Redesigning a minibinder against a Leeia methyltransferase

The starting design is a 72-residue minibinder that rests its second, third and fourth helices against the methylated-DNA--[protein]-cysteine S-methyltransferase from Leeia. All structures and outcomes here come from computer modelling, and none has been measured.

The target sequence is MWTLRFPFPDFSLGVRCSTDAVLEAAFLPVHSGEEGATVLANTVWQQLLQYRAQGQFCFTLPLQPEGTEHDRKVWQWLCQLPAGQPARYGEGAAVLGSSAQAVGNACGRNPIPLLIPCHRVVGQHGLGGFMQGRQEGPLSIKQWLLQHESRQASLFG

The starting binder is SEEELALFARIQQRVRAMVERVKRENPGASRRELVRRADAELEQIARDAGVPMEDVLASGLFMPPRQILAAQ

Predicted starting complex, target first:
């Protein structure tokens, strides 16, 4: 069961928490929202409000994703990627002494998407660029997140 | 290209079918356990289709087993 469901314009984010940490998230169909009742759930909700308002907002949430040691190293690297500056899979491979394929597999296993920002890693061959021109439903969530993070780079706001 | 779109659509269909099979084979399993079992088969589906997993993810069209199961 989800601790909370946070609304975005064309999807929602389900988040599951323990008392002390975020454990899991998933992109869900659009929903009006359901707040959680715990202190951590309220903190998650408030930070999601800030991120929705400004794509450059940096989360400071306690995350406890379950995975292999390699998975956790990849997810740690992802969390260091700045909004609006997506990286390539080969960059993660070089930093971690791994391969682009292994980094990609770990990204696919990401249990806390958005908060562990796997959307900030893009392909080397431009397939993502080709697909980014299509903006329909859940298939365009990565595009929405990347655009949201690039639009909020203004120093005026 | 149209050929790449068709390839990724076929991969996604195989992943969805695999998720449904994993559900049928593991009645009463938790969503977390179903995700773990489905994820274990994901890399093989990509290999059988001749596409590296990073390219599938880069397409922006891929819905992993966690997302499929969460939508149900």
């Amino acid at each position: 069961m989800w601790t909370l469901r946070f609304p975005f314009p064309d999807f929602s984010l389900g988040v599951r928490c323990s008392t002390d940490a975020v454990l899991e998230a998933a992109f869900l169909p659009v929903h009006s929202g359901e707040e959680g009742a715990t202190v951590l759930a309220n903190t998650v909700w408030q930070q999601l409000l800030q991120y929705r308002a400004q794509g450059q907002f940096c989360f400071t949430l306690p995350l406890q994703p379950e995975g292999t040691e390699h998975d956790r190293k990849v997810w740690q690297w992802l969390c260091q990627l700045p909004a609006g500056q997506p990286a390539r899979y080969g960059e993660g491979a070089a930093v971690l002494g791994s391969s682009a394929q292994a980094v990609g597999n770990a990204c696919g296993r990401n249990p806390i998407p958005l908060l562990i920002p796997c959307h900030r890693v893009v392909g080397q061959h431009g397939l993502g660029g080709f697909m980014q021109g299509r903006q329909e439903g859940p298939l365009s969530i990565k595009q929405w997140l990347l655009q949201h993070e690039s639009r909020q780079a203004s120093l005026f706001g | 290209s149209e050929e790449e779109l068709a390839l990724f659509a076929r991969i996604q269909q195989r992943v969805r079918a695999m998720v449904e099979r994993v559900k049928r084979e593991n009645p009463g399993a938790s969503r977390r356990e179903l995700v773990r079992r489905a994820d274990a088969e994901l890399e093989q589906i990509a290999r059988d289709a001749g596409v590296p997993m990073e390219d599938v993810l880069a397409s922006g069209l891929f819905m992993p087993p966690r997302q499929i199961l969460a939508a149900q």

On binder helix 2, Arg31 and Arg32 form salt bridges with the target's Glu24 and Glu66, though both sit near its like-charged Arg16. Further along, Asp39 and Glu43 meet the target's Arg109 and Asn105. Helix 3 lays Met53, Glu54 and Leu57 along the target helix running from Gln101 to Gly108. From helix 4, Arg66, Gln67 and Ala70 reach the target's Glu24, Phe27 and Trp2, respectively. Each mutant changes one binder residue and is compared with the working design, the best one up to that point.

D39E is predicted to diminish binding. Asp39 on binder helix 2 lies against the target's Arg109, and glutamate offers the same charge with one more methylene. The mutant cannot be placed with confidence, so whether the extra length is at fault is uncertain.

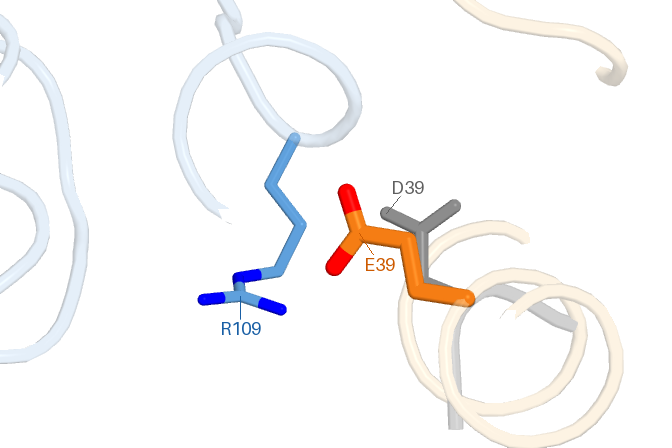
D39E near the target's Arg109, with the mutant laid onto the earlier pose, the old side chain in gray, the new one in orange and target residues in blue. The close-ups each come from a single predicted structure, whose polar contacts are dashed; the text counts only contacts that most of the models share.

With L57H, the modelled interaction gets much stronger. Leucine on helix 3 simply covers the target's Gly104 and Gly108. Histidine stays against Gly104, adds contact with the target's Tyr89, and brings hydrogen bonds to Tyr89 and Asn105. The site seems to suit a flat ring with polar atoms. Elsewhere, binder Asp39 gains a salt bridge to Arg109, and the two helix 2 arginines no longer crowd the target's Arg16. This mutant becomes the working design.

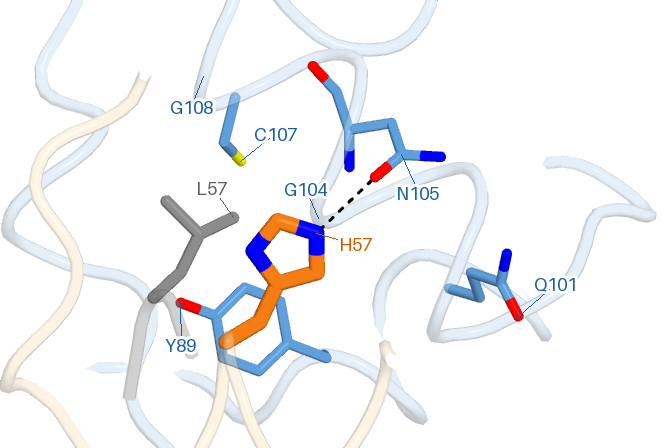
L57H among the target's Tyr89, Gly104, Asn105 and Gly108.

A71Y lowers predicted affinity sharply. Near the end of helix 4, alanine only brushes the target's Phe27 and Leu28, whereas tyrosine leans on Leu28 and Pro29. But binder Asp39 loses its salt bridge, and binder Glu43 and Met53 let go of the target's Gln101. Accommodating a large ring at the edge may disturb the rest of the interface.

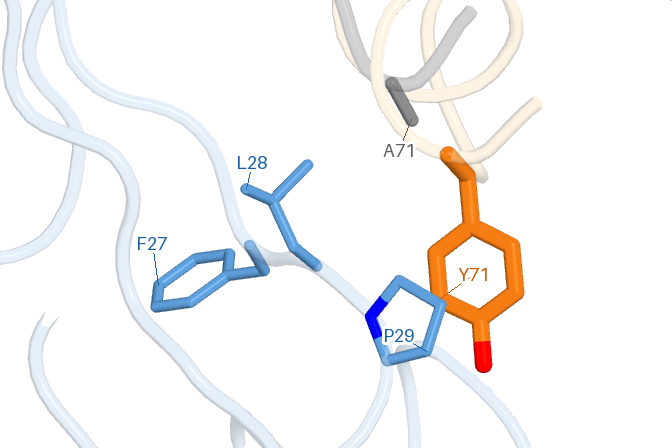
A71Y beside the target's Phe27, Leu28 and Pro29.

The R32K mutant is expected to be a weaker binder. Lysine keeps helix 2's salt bridge to the target's Glu66 but gives up arginine's contact with Gly67, and binder Asp39 and Arg66 both lose touch with the target's Arg109. Charge alone apparently does not replace the longer, broader arginine.

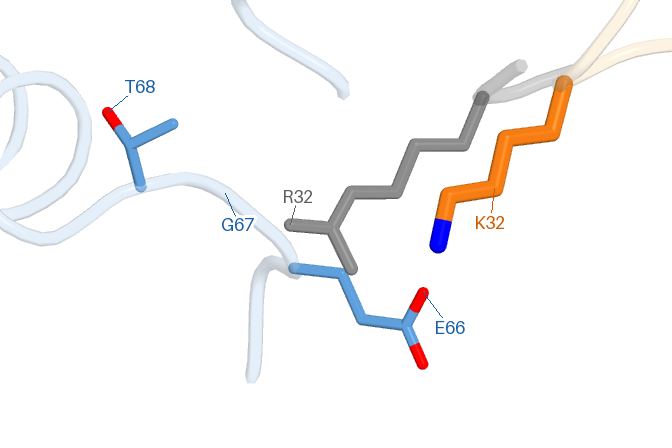
R32K with the target's Glu66, Gly67 and Thr68.

Q67R is predicted to diminish binding greatly. Gln67 on helix 4 rests on the target's Phe27 and hydrogen-bonds to its backbone, a good use of an amide beside a strand. Arginine is longer, is charged and can only donate through its side chain, any of which might matter, but the mutant has no reliable pose to inspect.

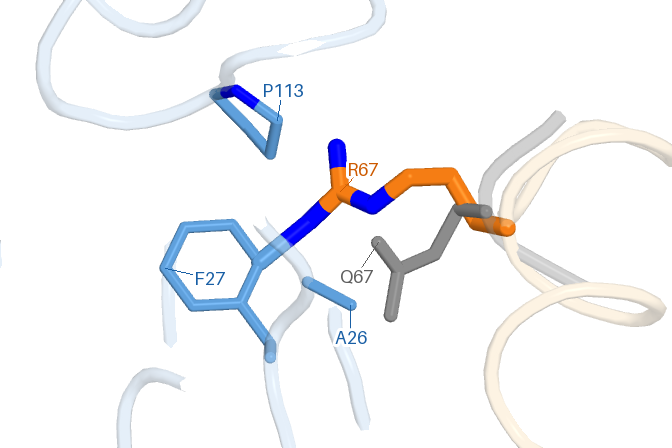
Q67R near the target's Ala26, Phe27 and Pro113.

For S59P, predicted affinity falls steeply. Ser59 on helix 3 only grazes the target's Phe130, so there is little direct contact to lose. Proline lacks a backbone NH and could distort the helix close to His57, though the mutant's placement is too uncertain to confirm this.

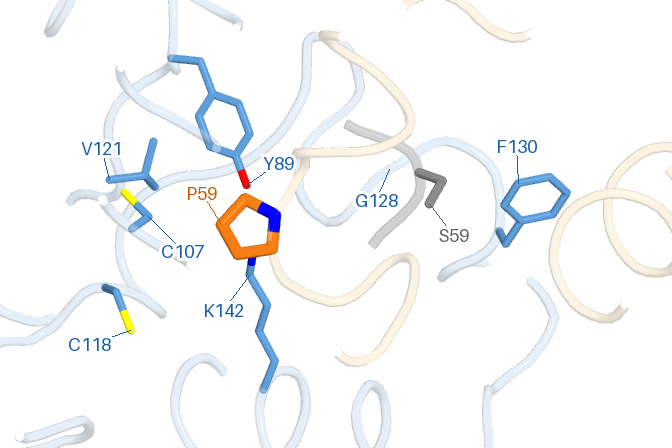
S59P laid onto the earlier pose, with target residues including Tyr89, Cys118, Phe130 and Lys142.

R66K makes the modelled interaction much weaker. Arg66 on helix 4 forms a salt bridge with the target's Glu24, hydrogen-bonds to the backbones of Ala25 and Pro111, and lies against Arg109 and Pro111. Lysine's single amino group probably cannot span as many partners as a guanidinium, although no trustworthy pose emerges for the mutant.

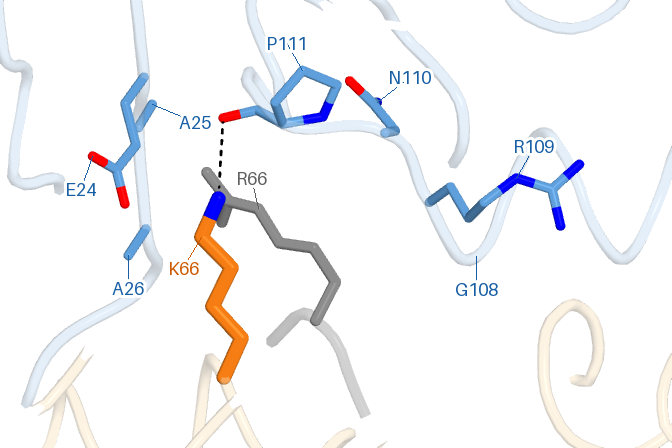
R66K among the target's Glu24, Ala25, Arg109 and Pro111.

P64F is predicted to boost binding. In the loop before helix 4, both proline and phenylalanine cover the target's Gly108, where the absence of a side chain leaves room for a ring. The pose shifts, bringing Glu4 and Phe8 of binder helix 1 onto the target's Leu127. Binder Glu43 moves its hydrogen bond from Gln101 to Asn105, and His57 gives up hydrogen bonds involving backbone atoms. The gain may owe as much to this reseating as to the ring itself. The change joins L57H in the working design.

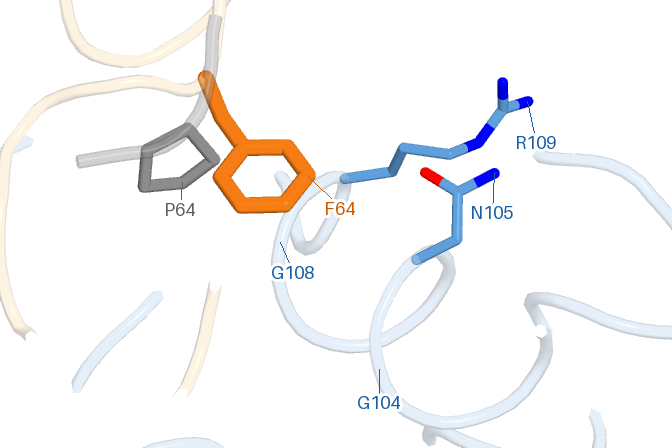
P64F with the target's Gly104, Asn105, Gly108 and Arg109.

With E54Q, predicted affinity increases. On helix 3, glutamate and glutamine both touch the target's Tyr89, Ala100 and Gln101 and hydrogen-bond to the Gln101 backbone, so the contacts do not explain the difference. A neutral amide may simply cost less to shield from water than a carboxylate with no salt bridge. The working design is now E54Q/L57H/P64F.

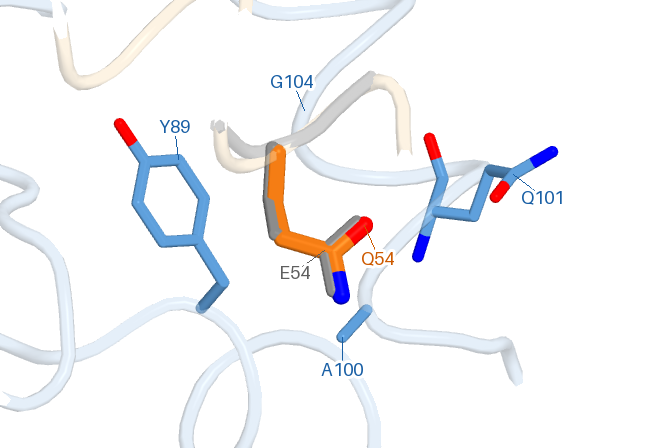
E54Q against the target's Tyr89, Ala100 and Gln101.

Q54D is expected to give a far weaker binder. Aspartate holds none of glutamine's contacts with the target, the pose shifts, and binder Met53 comes away from Gln101. Since glutamate carries the same charge and does make those contacts, the shorter reach is the likelier problem.

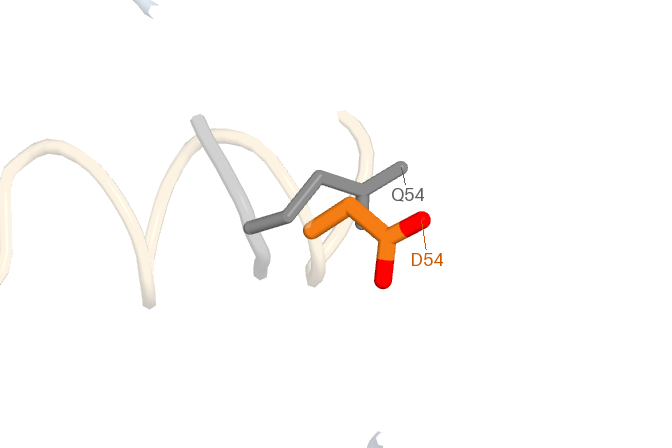
Q54D with the old binder laid onto the new pose and no target residue near enough to draw.

The modelled interaction with M53Q is much weaker. Methionine on helix 3 spans the target's Gln101 and Asn105, while glutamine retains only Asn105. Although both partners are polar, they seem to favor a flexible nonpolar chain lying across them over another amide.

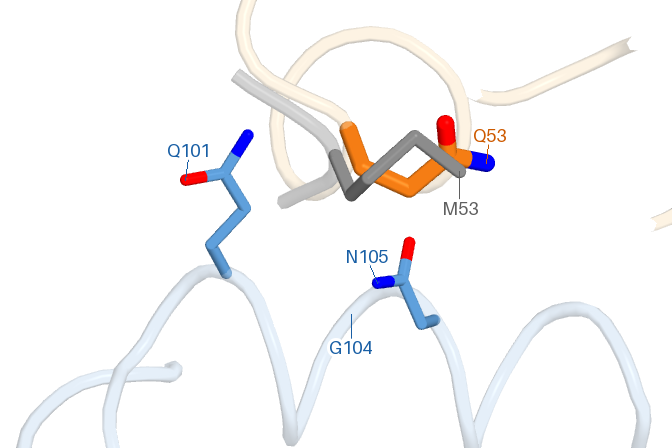
M53Q beside the target's Gln101, Gly104 and Asn105.

L5I leaves predicted affinity about where it was. On helix 1, leucine touches the target's Phe130, and isoleucine instead meets Met131 and Arg134. One contact patch is exchanged for another, and the working design keeps leucine.

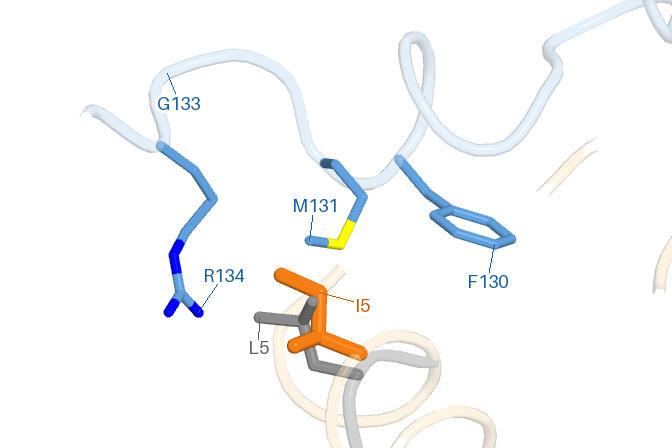
L5I near the target's Phe130, Met131 and Arg134.

H57F is predicted to diminish binding severely. In the current pose, His57 nestles against the target's Tyr89, Cys107 and Cys118 and hydrogen-bonds to Tyr89. Phenylalanine keeps those neighbours and adds Gly108, but cannot make the hydrogen bond. Binder Gln54 and Ala58 also lose their hydrogen bonds to Gln101 and Tyr89. With leucine and phenylalanine both well behind histidine, the ring nitrogens look more important than hydrophobic bulk.

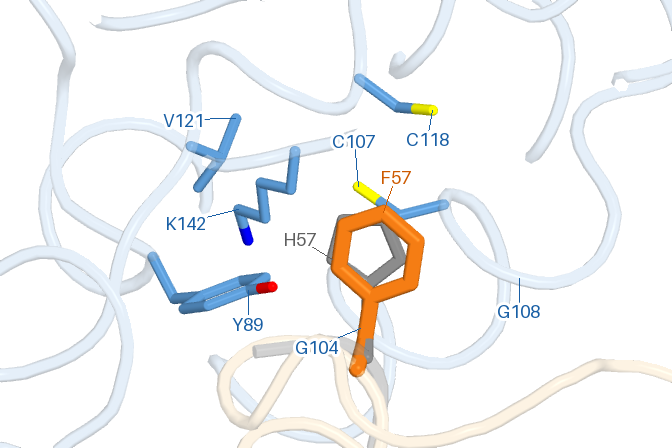
H57F among the target's Tyr89, Cys107, Gly108 and Cys118.

S59F brings a large decrease in predicted affinity. The helix 3 serine now just skims the target's Met131 and Leu139, which might look like an opening for a hydrophobic ring, yet the mutant finds no dependable pose. There may be too little room, and together with the proline result this suggests a position that needs a small residue compatible with the helix.

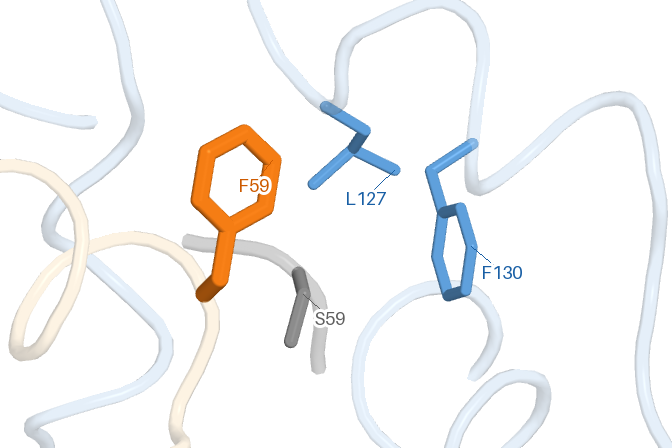
S59F laid onto the earlier pose, near the target's Leu127 and Phe130.

K23R is expected to bind about as well as the working design. Neither lysine nor arginine at this helix 1 position makes a lasting contact with the target, so a swap that preserves charge has little to act on. Lysine stays.

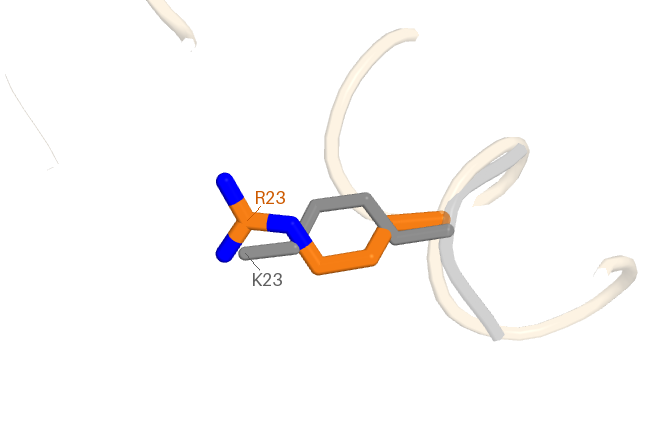
K23R, with no target residue close enough to be shown.

With A70P, the modelled interaction gets weaker. Alanine on helix 4 sits against the target's Trp2, which proline hardly reaches. One turn back, binder Gln67 loses both its contact and its hydrogen bond with the target's Phe27, as might happen if proline distorts the helix.

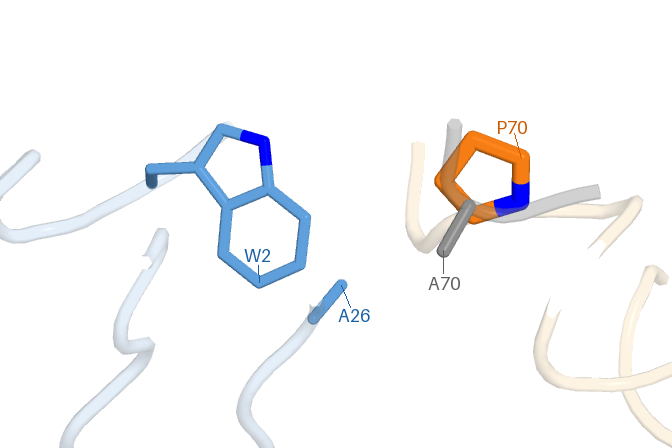
A70P beside the target's Trp2 and Ala26.

R66N decreases predicted affinity. In this working design, the helix 4 arginine's only steady contact is with the target's Pro111. Asparagine trades that for contact with Arg109 and hydrogen bonds to the backbones of Arg109 and Asn110. The new bonds evidently do not compensate, and like the earlier lysine, this hints that arginine's reach and flat head both matter.

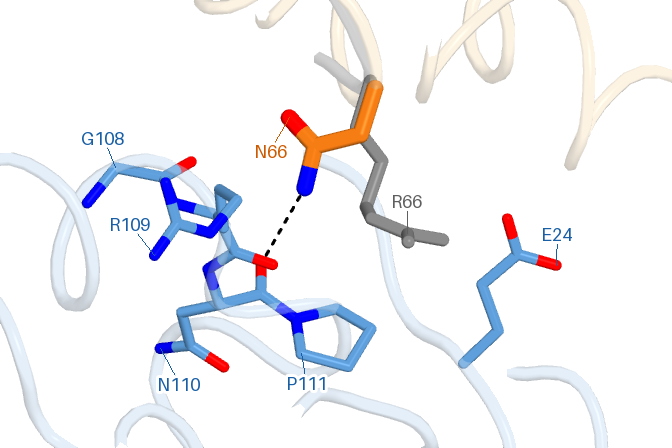
R66N with the target's Arg109, Asn110 and Pro111.

The M53A mutant is expected to be a much weaker binder. Alanine still touches the target's Gln101 and Asn105, but with a single methyl group. Binder Glu43 also loses its hydrogen bond to Asn105, and binder Phe62 leaves the target's Phe27. Taken with glutamine, this suggests that position 53 needs both length and nonpolar character.

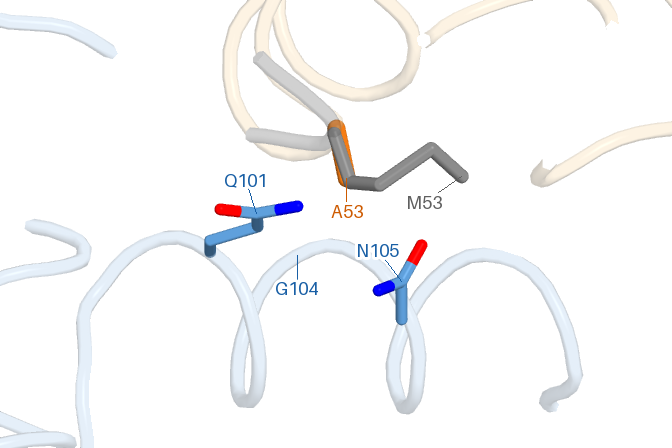
M53A next to the target's Gln101, Gly104 and Asn105.

The best design overall is E54Q/L57H/P64F. It has a confidently modelled interface and is predicted to bind far more strongly than the starting design.

Its sequence is SEEELALFARIQQRVRAMVERVKRENPGASRRELVRRADAELEQIARDAGVPMQDVHASGLFMFPRQILAAQ

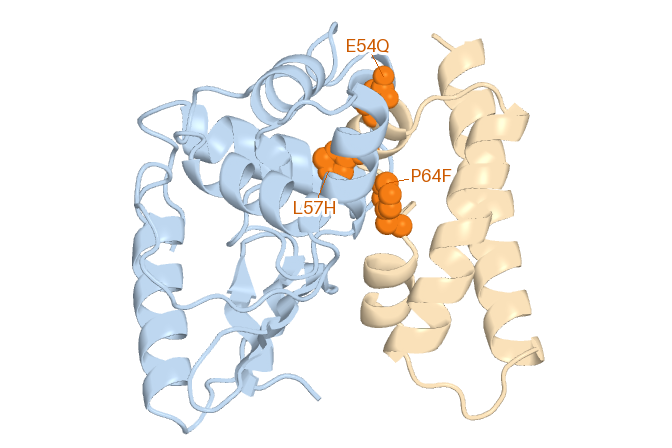
The final complex, with the target in pale blue, the binder in pale orange and the side chains that differ from the start as orange spheres.

For this target, the predictions favor an interface centred on binder helix 3. They prefer histidine at 57, hydrogen-bonding to the target's Tyr89 beside Cys107 and Cys118, a neutral glutamine at 54 long enough to reach the Gln101 backbone, and methionine at 53 across Gln101 and Asn105. In the following loop, phenylalanine at 64 covers the target's Gly108. Helix 4 does best with arginine at 66 against the target's Pro111, glutamine at 67 on the Phe27 backbone and alanine at 70 against Trp2. On helix 2, Arg32 and Asp39 fare better than their like-charged substitutes, while helix 1 tolerates conservative changes at 5 and 23.

The predictions disfavor proline at the helical positions 59 and 70, large rings at 59 and 71, shorter side chains at 53 and 54, and purely hydrophobic ones at 57. They also warn against assuming that equal charge makes residues interchangeable at the interface, where length and hydrogen-bonding geometry appear to count as well.